# Shaping a nanobody against DSBA oxidoreductase

An arginine projects from a helix of bacterial DSBA oxidoreductase, offering a binder both a charged tip for hydrogen bonds and a long stem to lean against. This protein is our target, and the binder is a nanobody (VHH). All structures and outcomes here are computed, not measured.

Target sequence: MITTATGELSLPVSDRDHIRGPKNAPVTLVEYSDYECPYCGRAHFIVKELQQLTGDLMRFVYRHFPLTSVHPHAEQAAEAAEAAGAQGKFWEMHNHLLEHQQALDRKHLIEYAANLGLDVPRFSHELAEHAHVARIREDLLSGIQSGVNGTPTFFINGVRHDGSYDLRSLLAAIQNAAES

Starting nanobody: QVQLVETGGGLVQPGGSLRLSCTASGFTVSSLAMNWVRQAPGKGLEWLSGISAGSGTTYYADSVKGRFTISRDNAKNTLYLQMNSLQPDDTAVYFCAKEPDVDYDDGGSLSVEDYWGQGTQVTVSS

This is the structural model for those sequences.
Amino acid sequence: MITTATGELSLPVSDRDHIRGPKNAPVTLVEYSDYECPYCGRAHFIVKELQQLTGDLMRFVYRHFPLTSVHPHAEQAAEAAEAAGAQGKFWEMHNHLLEHQQALDRKHLIEYAANLGLDVPRFSHELAEHAHVARIREDLLSGIQSGVNGTPTFFINGVRHDGSYDLRSLLAAIQNAAES
Amino acid sequence: QVQLVETGGGLVQPGGSLRLSCTASGFTVSSLAMNWVRQAPGKGLEWLSGISAGSGTTYYADSVKGRFTISRDNAKNTLYLQMNSLQPDDTAVYFCAKEPDVDYDDGGSLSVEDYWGQGTQVTVSS
Repeated sequence: MITTATGELSLPVSDRDHIRGPKNAPVTLVEYSDYECPYCGRAHFIVKELQQLTGDLMRFVYRHFPLTSVHPHAEQAAEAAEAAGAQGKFWEMHNHLLEHQQALDRKHLIEYAANLGLDVPRFSHELAEHAHVARIREDLLSGIQSGVNGTPTFFINGVRHDGSYDLRSLLAAIQNAAES
Repeated sequence: QVQLVETGGGLVQPGGSLRLSCTASGFTVSSLAMNWVRQAPGKGLEWLSGISAGSGTTYYADSVKGRFTISRDNAKNTLYLQMNSLQPDDTAVYFCAKEPDVDYDDGGSLSVEDYWGQGTQVTVSS
């Protein structure tokens, strides 16, 4: 029986994850997020600032949580990020998607791939065949099992951050986790 | 209140077949993406199959493609997993799951039990 988690990450971070920052950082920040969610777009800039302020203290992990019932392009944006990742450009596409949340239809996704210098026929084929949906659904289900019920949701060293996700609050929580 | 109930598990010999059912209440099964997942003893959760809300497009993990078929019956508000060519490593508890349906601003609270059934045991042994 799957039971409600008590604010702990149910799927440990591993080499299957998209990780940015120092491999041996004492703090791991995991975000469950939706490319079409405006709160996730704002959180994107907060995370960029956190990475600058924390330096070697923190690594960042992004996990998909597309809310397809309310965001019609969220899953295909996640597919675009994974297809770009298959060609070594996950983070470049990730940044672009969050910075252009009003342009996540298929034509724009292909344009972004072209602008990143990707193999566009391969990228387009992977979108059409839904090559990465299984990976995206694994992230989604791990989030649900971990108690994620909206986006963005942050975990710091495996513990859900229940406070505000503004810069000040997240930075304080990250610094406290580093001292543990 | 959202509820998902899985049935149809049991003991089956290698090469056998089972059909799992997941009856939903509190929402319409066709209105959200639905998934089948499993958890073998001592293992993590494994995603197996999904069906989209809109087009009803079906998706499968490589480990089950060609052997398992997801479907739904909207009149009965029920999701199915037809499992063929079962092998001992298919032994697990099987769960159906719905995608979350929450508002970001009010912090709506959904538990894992609202998203998962209690599961049904499938045991494949000779």

At the start, the binder's N35 hydrogen-bonds to that arginine, R137. The binder's framework residues V37, W47 and W116 cover a helical face that includes the target's L141 and I144, while its CDR3 loop reaches the target's loops around T68 and N149. Each variant is built from the running best, initially this design.

## 1. E99->L, S111->N, E113->D

Q: What happens when CDR3 takes E99->L, S111->N and E113->D?

A: Computed binding drops sharply, and the starting design stays. The binder's E99 hydrogen-bonds to the target's T68, whereas S111 and E113 have no steady contact. The variant cannot be placed reliably on the target. Leucine's inability to form that bond is a plausible cause, though no change is tested alone.

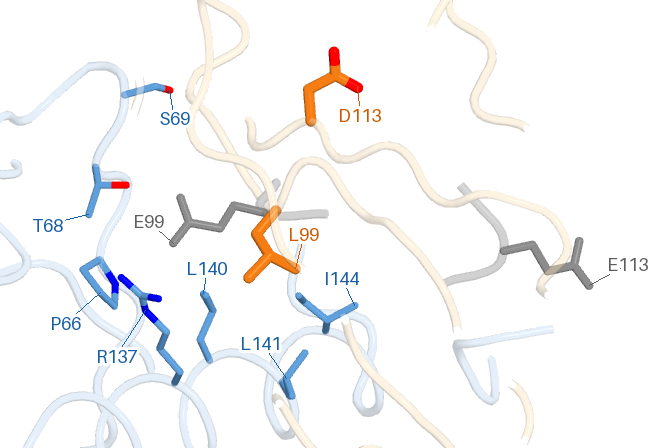
E99->L and E113->D near the target's T68, R137 and I144, with old side chains gray, new ones orange and target residues blue. Throughout, dashed lines are the polar contacts of just the one model drawn; the text counts only contacts that most of the models share.

## 2. L32->Y

Q: How does the larger, aromatic side chain of L32->Y fare in CDR1?

A: Predicted binding is weaker, so leucine stays. L32 grazes the target's S69, and tyrosine finds no lasting partner. Elsewhere, the binder's E99 and P100 lose packing against the target's T68 and F65, while the binder's V112 picks up F65. The cost may therefore arise indirectly, through CDR3.

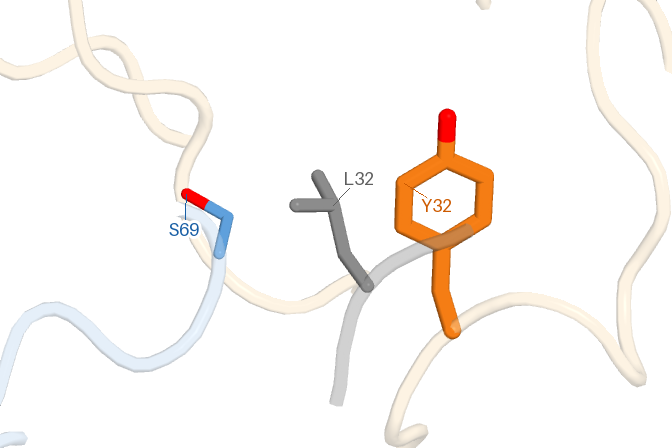
L32->Y beside the target's S69.

## 3. A33->L, Y59->T, S111->E

Q: What follows from A33->L in CDR1, Y59->T in CDR2 and S111->E in CDR3?

A: Computed binding goes up, and all three changes enter the running best. Where A33 only brushes the target's T68, leucine rests against the target's R137, plausibly along its stem. The smaller T59 keeps contact with the target's H130 but gives up V133. Position 111 has no steady contact either way. This comparison cannot divide the credit.

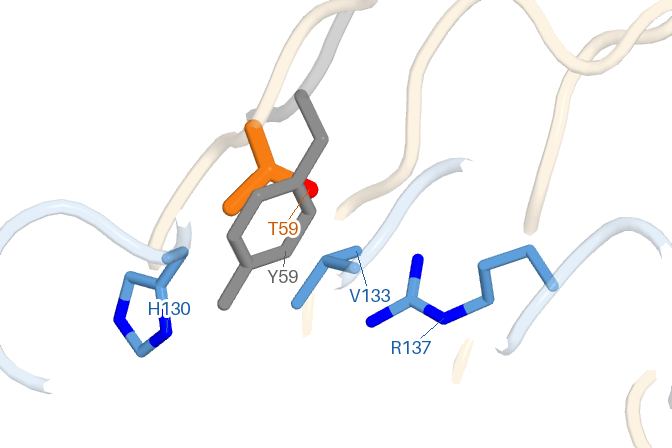
Y59->T with the target's H130, V133 and R137.

## 4. P100->A, V102->M, Y115->L

Q: How does CDR3 respond to P100->A, V102->M and Y115->L?

A: The variant is predicted to bind far more weakly and is dropped. P100 sits against the target's F65 and I144; alanine instead makes a backbone hydrogen bond to S69. M102 keeps the target's L67 but loses V70, and L115 retains the target's I144. The binder's E99 also loses its bond to the backbone of the target's T68. Rigid proline may help position its neighbor.

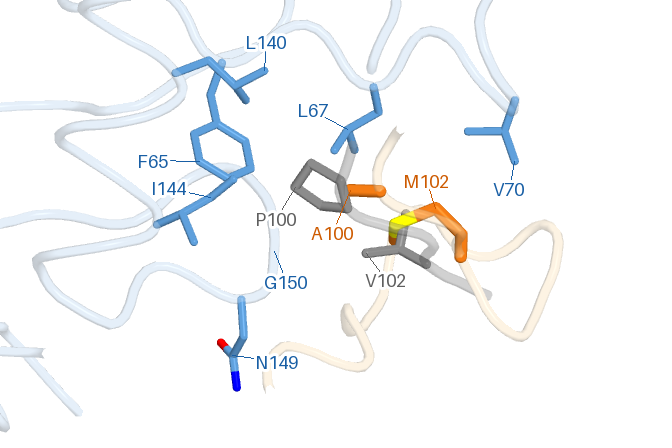
V102->M and P100->A among the target's F65, L67, V70 and I144.

## 5. D103->V, Y104->F, L110->G

Q: What do D103->V, Y104->F and L110->G do together in CDR3?

A: Predicted binding is about the same, and the running best stands. Y104's packing against the target's Y39 disappears, and F104 and V103 only skim the target's G150 and T151, where D103 has no steady contact. Removing L110's side chain leaves a faint touch on the target's N149. These effects may be small, or may cancel.

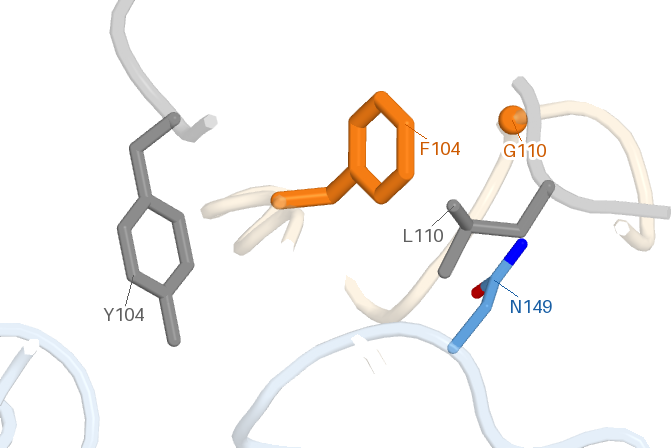
Y104->F and L110->G near the target's N149, with the old binder laid onto the new pose.

## 6. T59->Y, V102->L, L110->S

Q: What if T59->Y in CDR2 accompanies V102->L and L110->S in CDR3?

A: The set is predicted to diminish binding and is not kept. Y59 regains the target's V133, but L102 leaves the target's nonpolar L67 and V70 for N149. The short, polar S110 hardly reaches N149, against which L110 rests. Any of the three could be responsible.

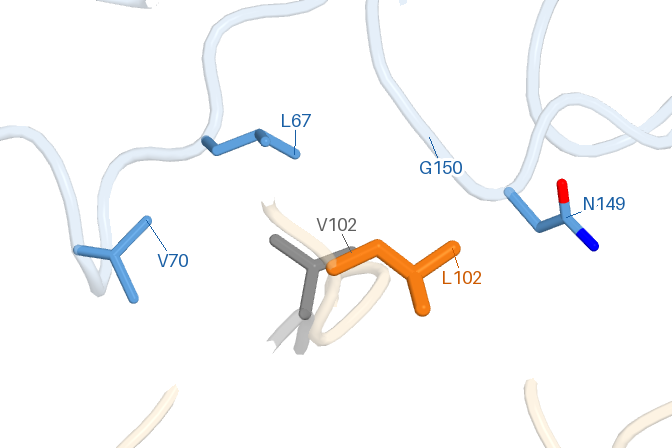
V102->L with the target's L67, V70, N149 and G150.

## 7. L33->A, T59->Y, V102->A

Q: Where do L33->A, T59->Y and V102->A, one in each CDR, lead?

A: Computed binding goes down, leaving the running best in place. A33 loses the target's R137 and merely grazes T68. A102 scarcely meets the target's L67, whereas valine covers both L67 and V70. Position 59 keeps the target's H130. The two alanines may leave gaps, but their effect is entangled with the tyrosine's.

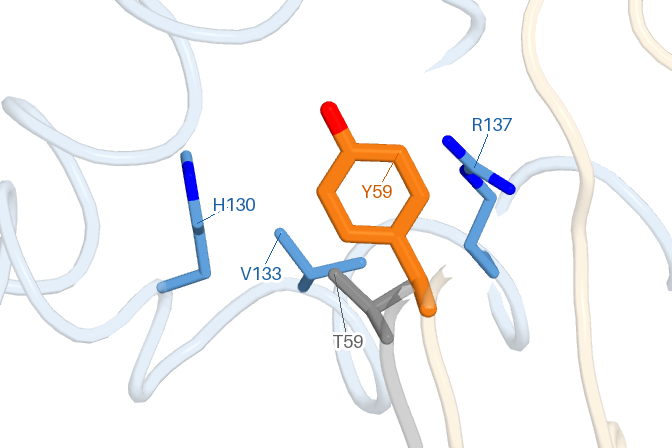
T59->Y beside the target's H130, V133 and R137.

## 8. L33->P, V102->I, Y104->S

Q: What comes of L33->P in CDR1 with V102->I and Y104->S in CDR3?

A: Predicted binding is weaker, and the variant is set aside. P33 meets the target's S69 instead of R137, and I102 holds the target's L67 without V70. S104 trades the target's Y39 for a light touch on N149. The whole binder also shifts, which obscures each side chain's part.

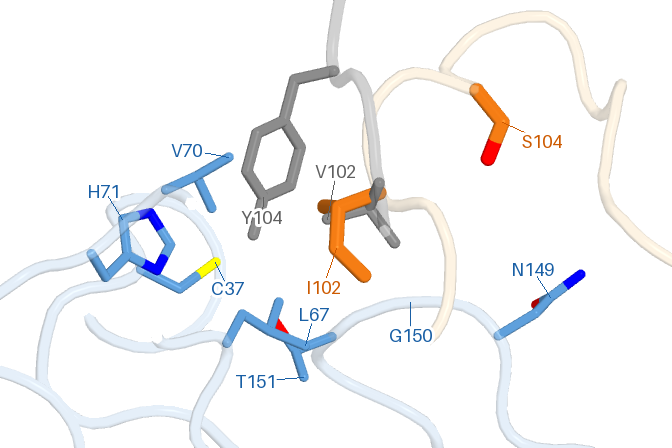
V102->I and Y104->S near the target's L67, V70, H71 and N149.

## 9. T59->Y

Q: What does T59->Y do on its own?

A: It is predicted to diminish binding, so threonine stays. Tyrosine touches the target's V133 as well as H130, yet the binder's W116 loses the target's L141. This single change shows a modelled preference for threonine here, perhaps because the bulky ring alters how the framework sits on the helix. A local contact gained can come with a loss elsewhere.

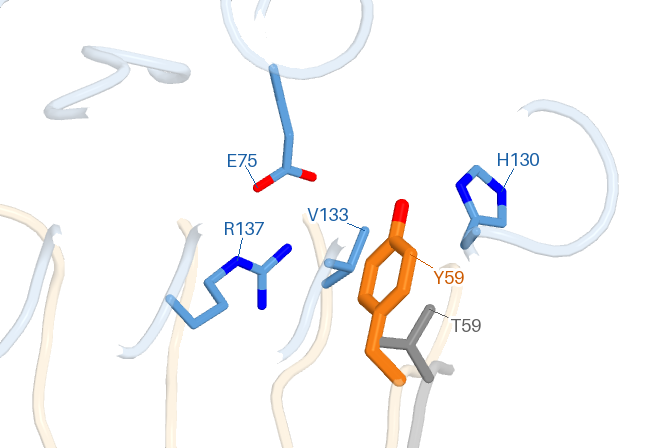
T59->Y with the target's E75, H130, V133 and R137.

## 10. L32->H

Q: How does the more polar L32->H fare in CDR1?

A: Computed binding is essentially unchanged, and leucine is retained. Its glancing contact with the target's S69 vanishes, and histidine makes no steady replacement. That contact appears to matter little, although the earlier tyrosine shows that the choice of side chain can still count.

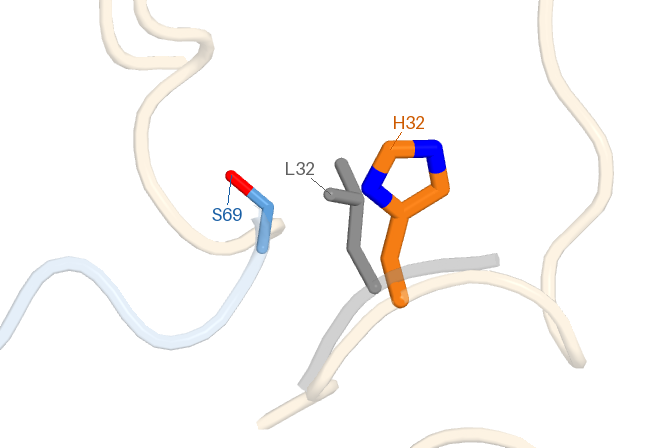
L32->H next to the target's S69.

## 11. N35->T, P100->V, V112->Y

Q: What results from N35->T in CDR1 plus P100->V and V112->Y in CDR3?

A: Predicted binding is much weaker, and none is kept. In the running best, N35 hydrogen-bonds to the target's R137, P100 lies against the target's F65 and I144, and V112 meets the target's T4. The variant has no dependable pose to compare. Threonine may be too short for the bond, or the other changes may disturb CDR3.

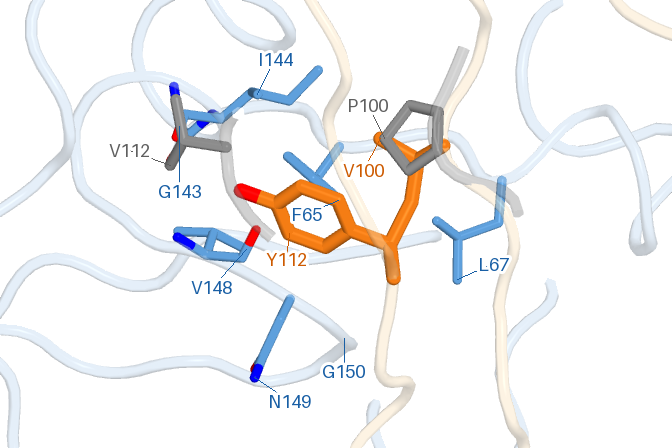
V112->Y and P100->V near the target's F65, I144 and N149, with the variant laid onto the earlier design's pose.

## 12. Y104->F, E111->S, Y115->A

Q: What is the effect of Y104->F, E111->S and Y115->A in CDR3?

A: The variant is predicted to bind more tightly and becomes the running best. F104 leaves the target's Y39 and just brushes V70, A115 keeps only a trace of contact with the target's I144, and position 111 remains unengaged. However, the binder's L110 gains packing against the target's F65 and G150, plus a backbone-to-backbone hydrogen bond with N149. Together, the changes seem to let the loop settle differently.

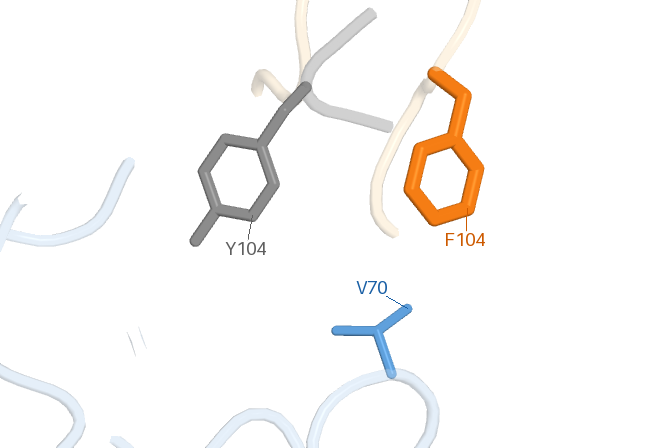
Y104->F near the target's V70, with the old binder laid onto the new pose.

## 13. D103->V

Q: What happens with D103->V alone in CDR3?

A: It is predicted to boost binding and joins the running best. Neither side chain has a steady target contact, so contacts do not explain the gain. Removing a charge or adding a branched side chain might influence the loop's shape. In variant 5, the same change comes with others and yields no net gain, so context may matter.

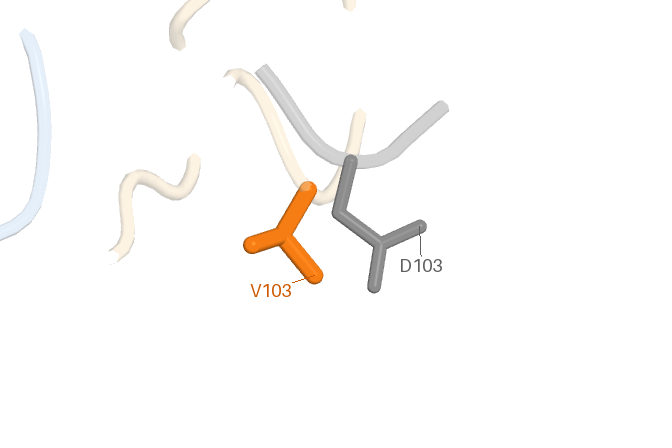
D103->V, with no target residue close enough to be drawn.

## 14. D106->N, G108->E, A115->Y

Q: How do D106->N, G108->E and A115->Y play out in CDR3?

A: Computed binding goes down, and the running best holds. N106 loses the target's H71, E108 keeps only N149 of glycine's light target contacts, and Y115 has no steady partner. The pose shifts, the binder's G107 and L110 lose backbone bonds to the target's T151 and N149, and L110 leaves the target's F65. Glycine at 108 may permit this close approach, though it is not tested separately.

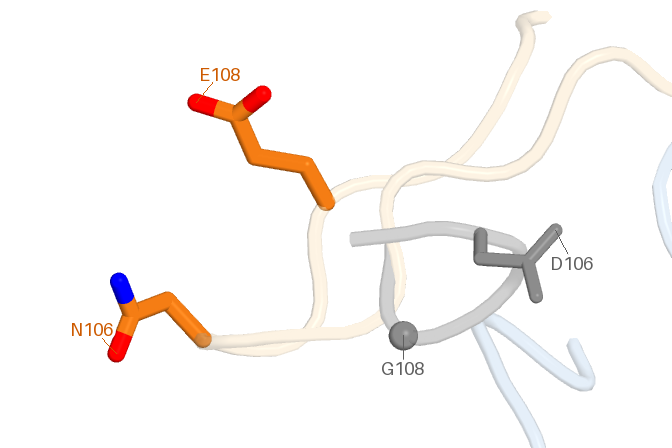
G108->E and D106->N, with the old binder laid onto the new pose and no target residue near enough to be drawn.

## 15. E99->M, P100->W, S109->Q

Q: What do E99->M, P100->W and S109->Q bring to CDR3?

A: Computed binding falls steeply, and the changes are discarded. E99 hydrogen-bonds to the target's T68 side chain and to the backbone of T68 and S69; methionine lies against I144 instead. W100 swaps the target's F65 for L140, and Q109 loses serine's faint contacts. The binder shifts, and its T59 and G107 lose bonds to the target's R137 and T151. Lost polar anchoring and added bulk are both plausible causes.

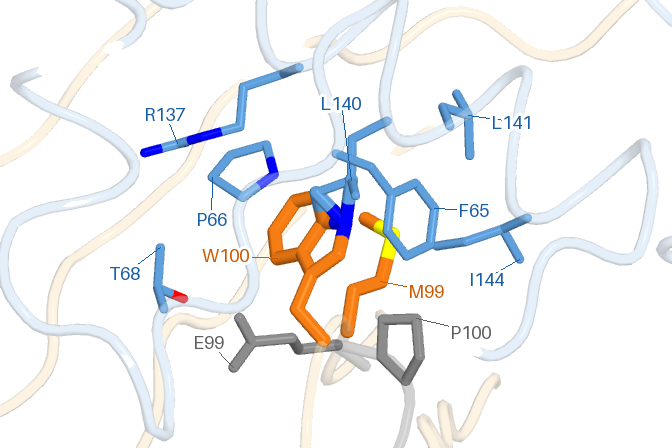
E99->M and P100->W among the target's F65, T68, L140 and I144.

## What this target wants

The overall best is variant 13, which carries A33->L, Y59->T, D103->V, Y104->F and Y115->A. Its predicted binding is far stronger than the starting design's, and its interface is modelled with confidence.

Final nanobody: QVQLVETGGGLVQPGGSLRLSCTASGFTVSSLLMNWVRQAPGKGLEWLSGISAGSGTTTYADSVKGRFTISRDNAKNTLYLQMNSLQPDDTAVYFCAKEPDVVFDDGGSLSVEDAWGQGTQVTVSS

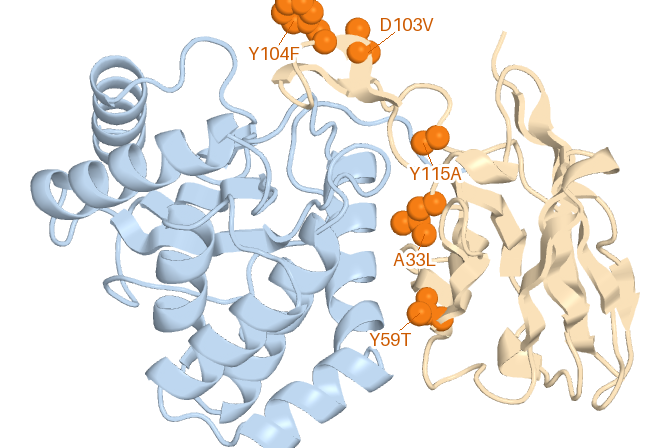
The whole final complex, with the target pale blue, the binder pale orange and side chains that differ from the start as orange spheres.

Around the target's R137, the predictions favor a mix of packing and hydrogen bonds, supplied by the binder's L33, N35 and T59. Of these, only threonine's advantage over tyrosine is isolated. The binder's nonpolar V37, L45, W47, F95 and W116 cover the target's helix and N-terminus, but are never varied.

In CDR3, the predictions favor glutamate at 99 to bond with the target's T68 and S69, proline at 100 against the target's F65 and I144, and compact valine at 102 against the target's V70. The binder's G107 and L110 pair their backbones with the target's T151 and N149, while L110 adds nonpolar packing. Valine is favored over aspartate at 103 despite making no steady contact.

The predictions argue against tyrosine at binder positions 32 and 59, and against disturbing CDR3's backbone bonds. Above all, they discourage replacing the binder's E99 or P100: every variant that does so has far weaker computed binding, though each also carries other changes.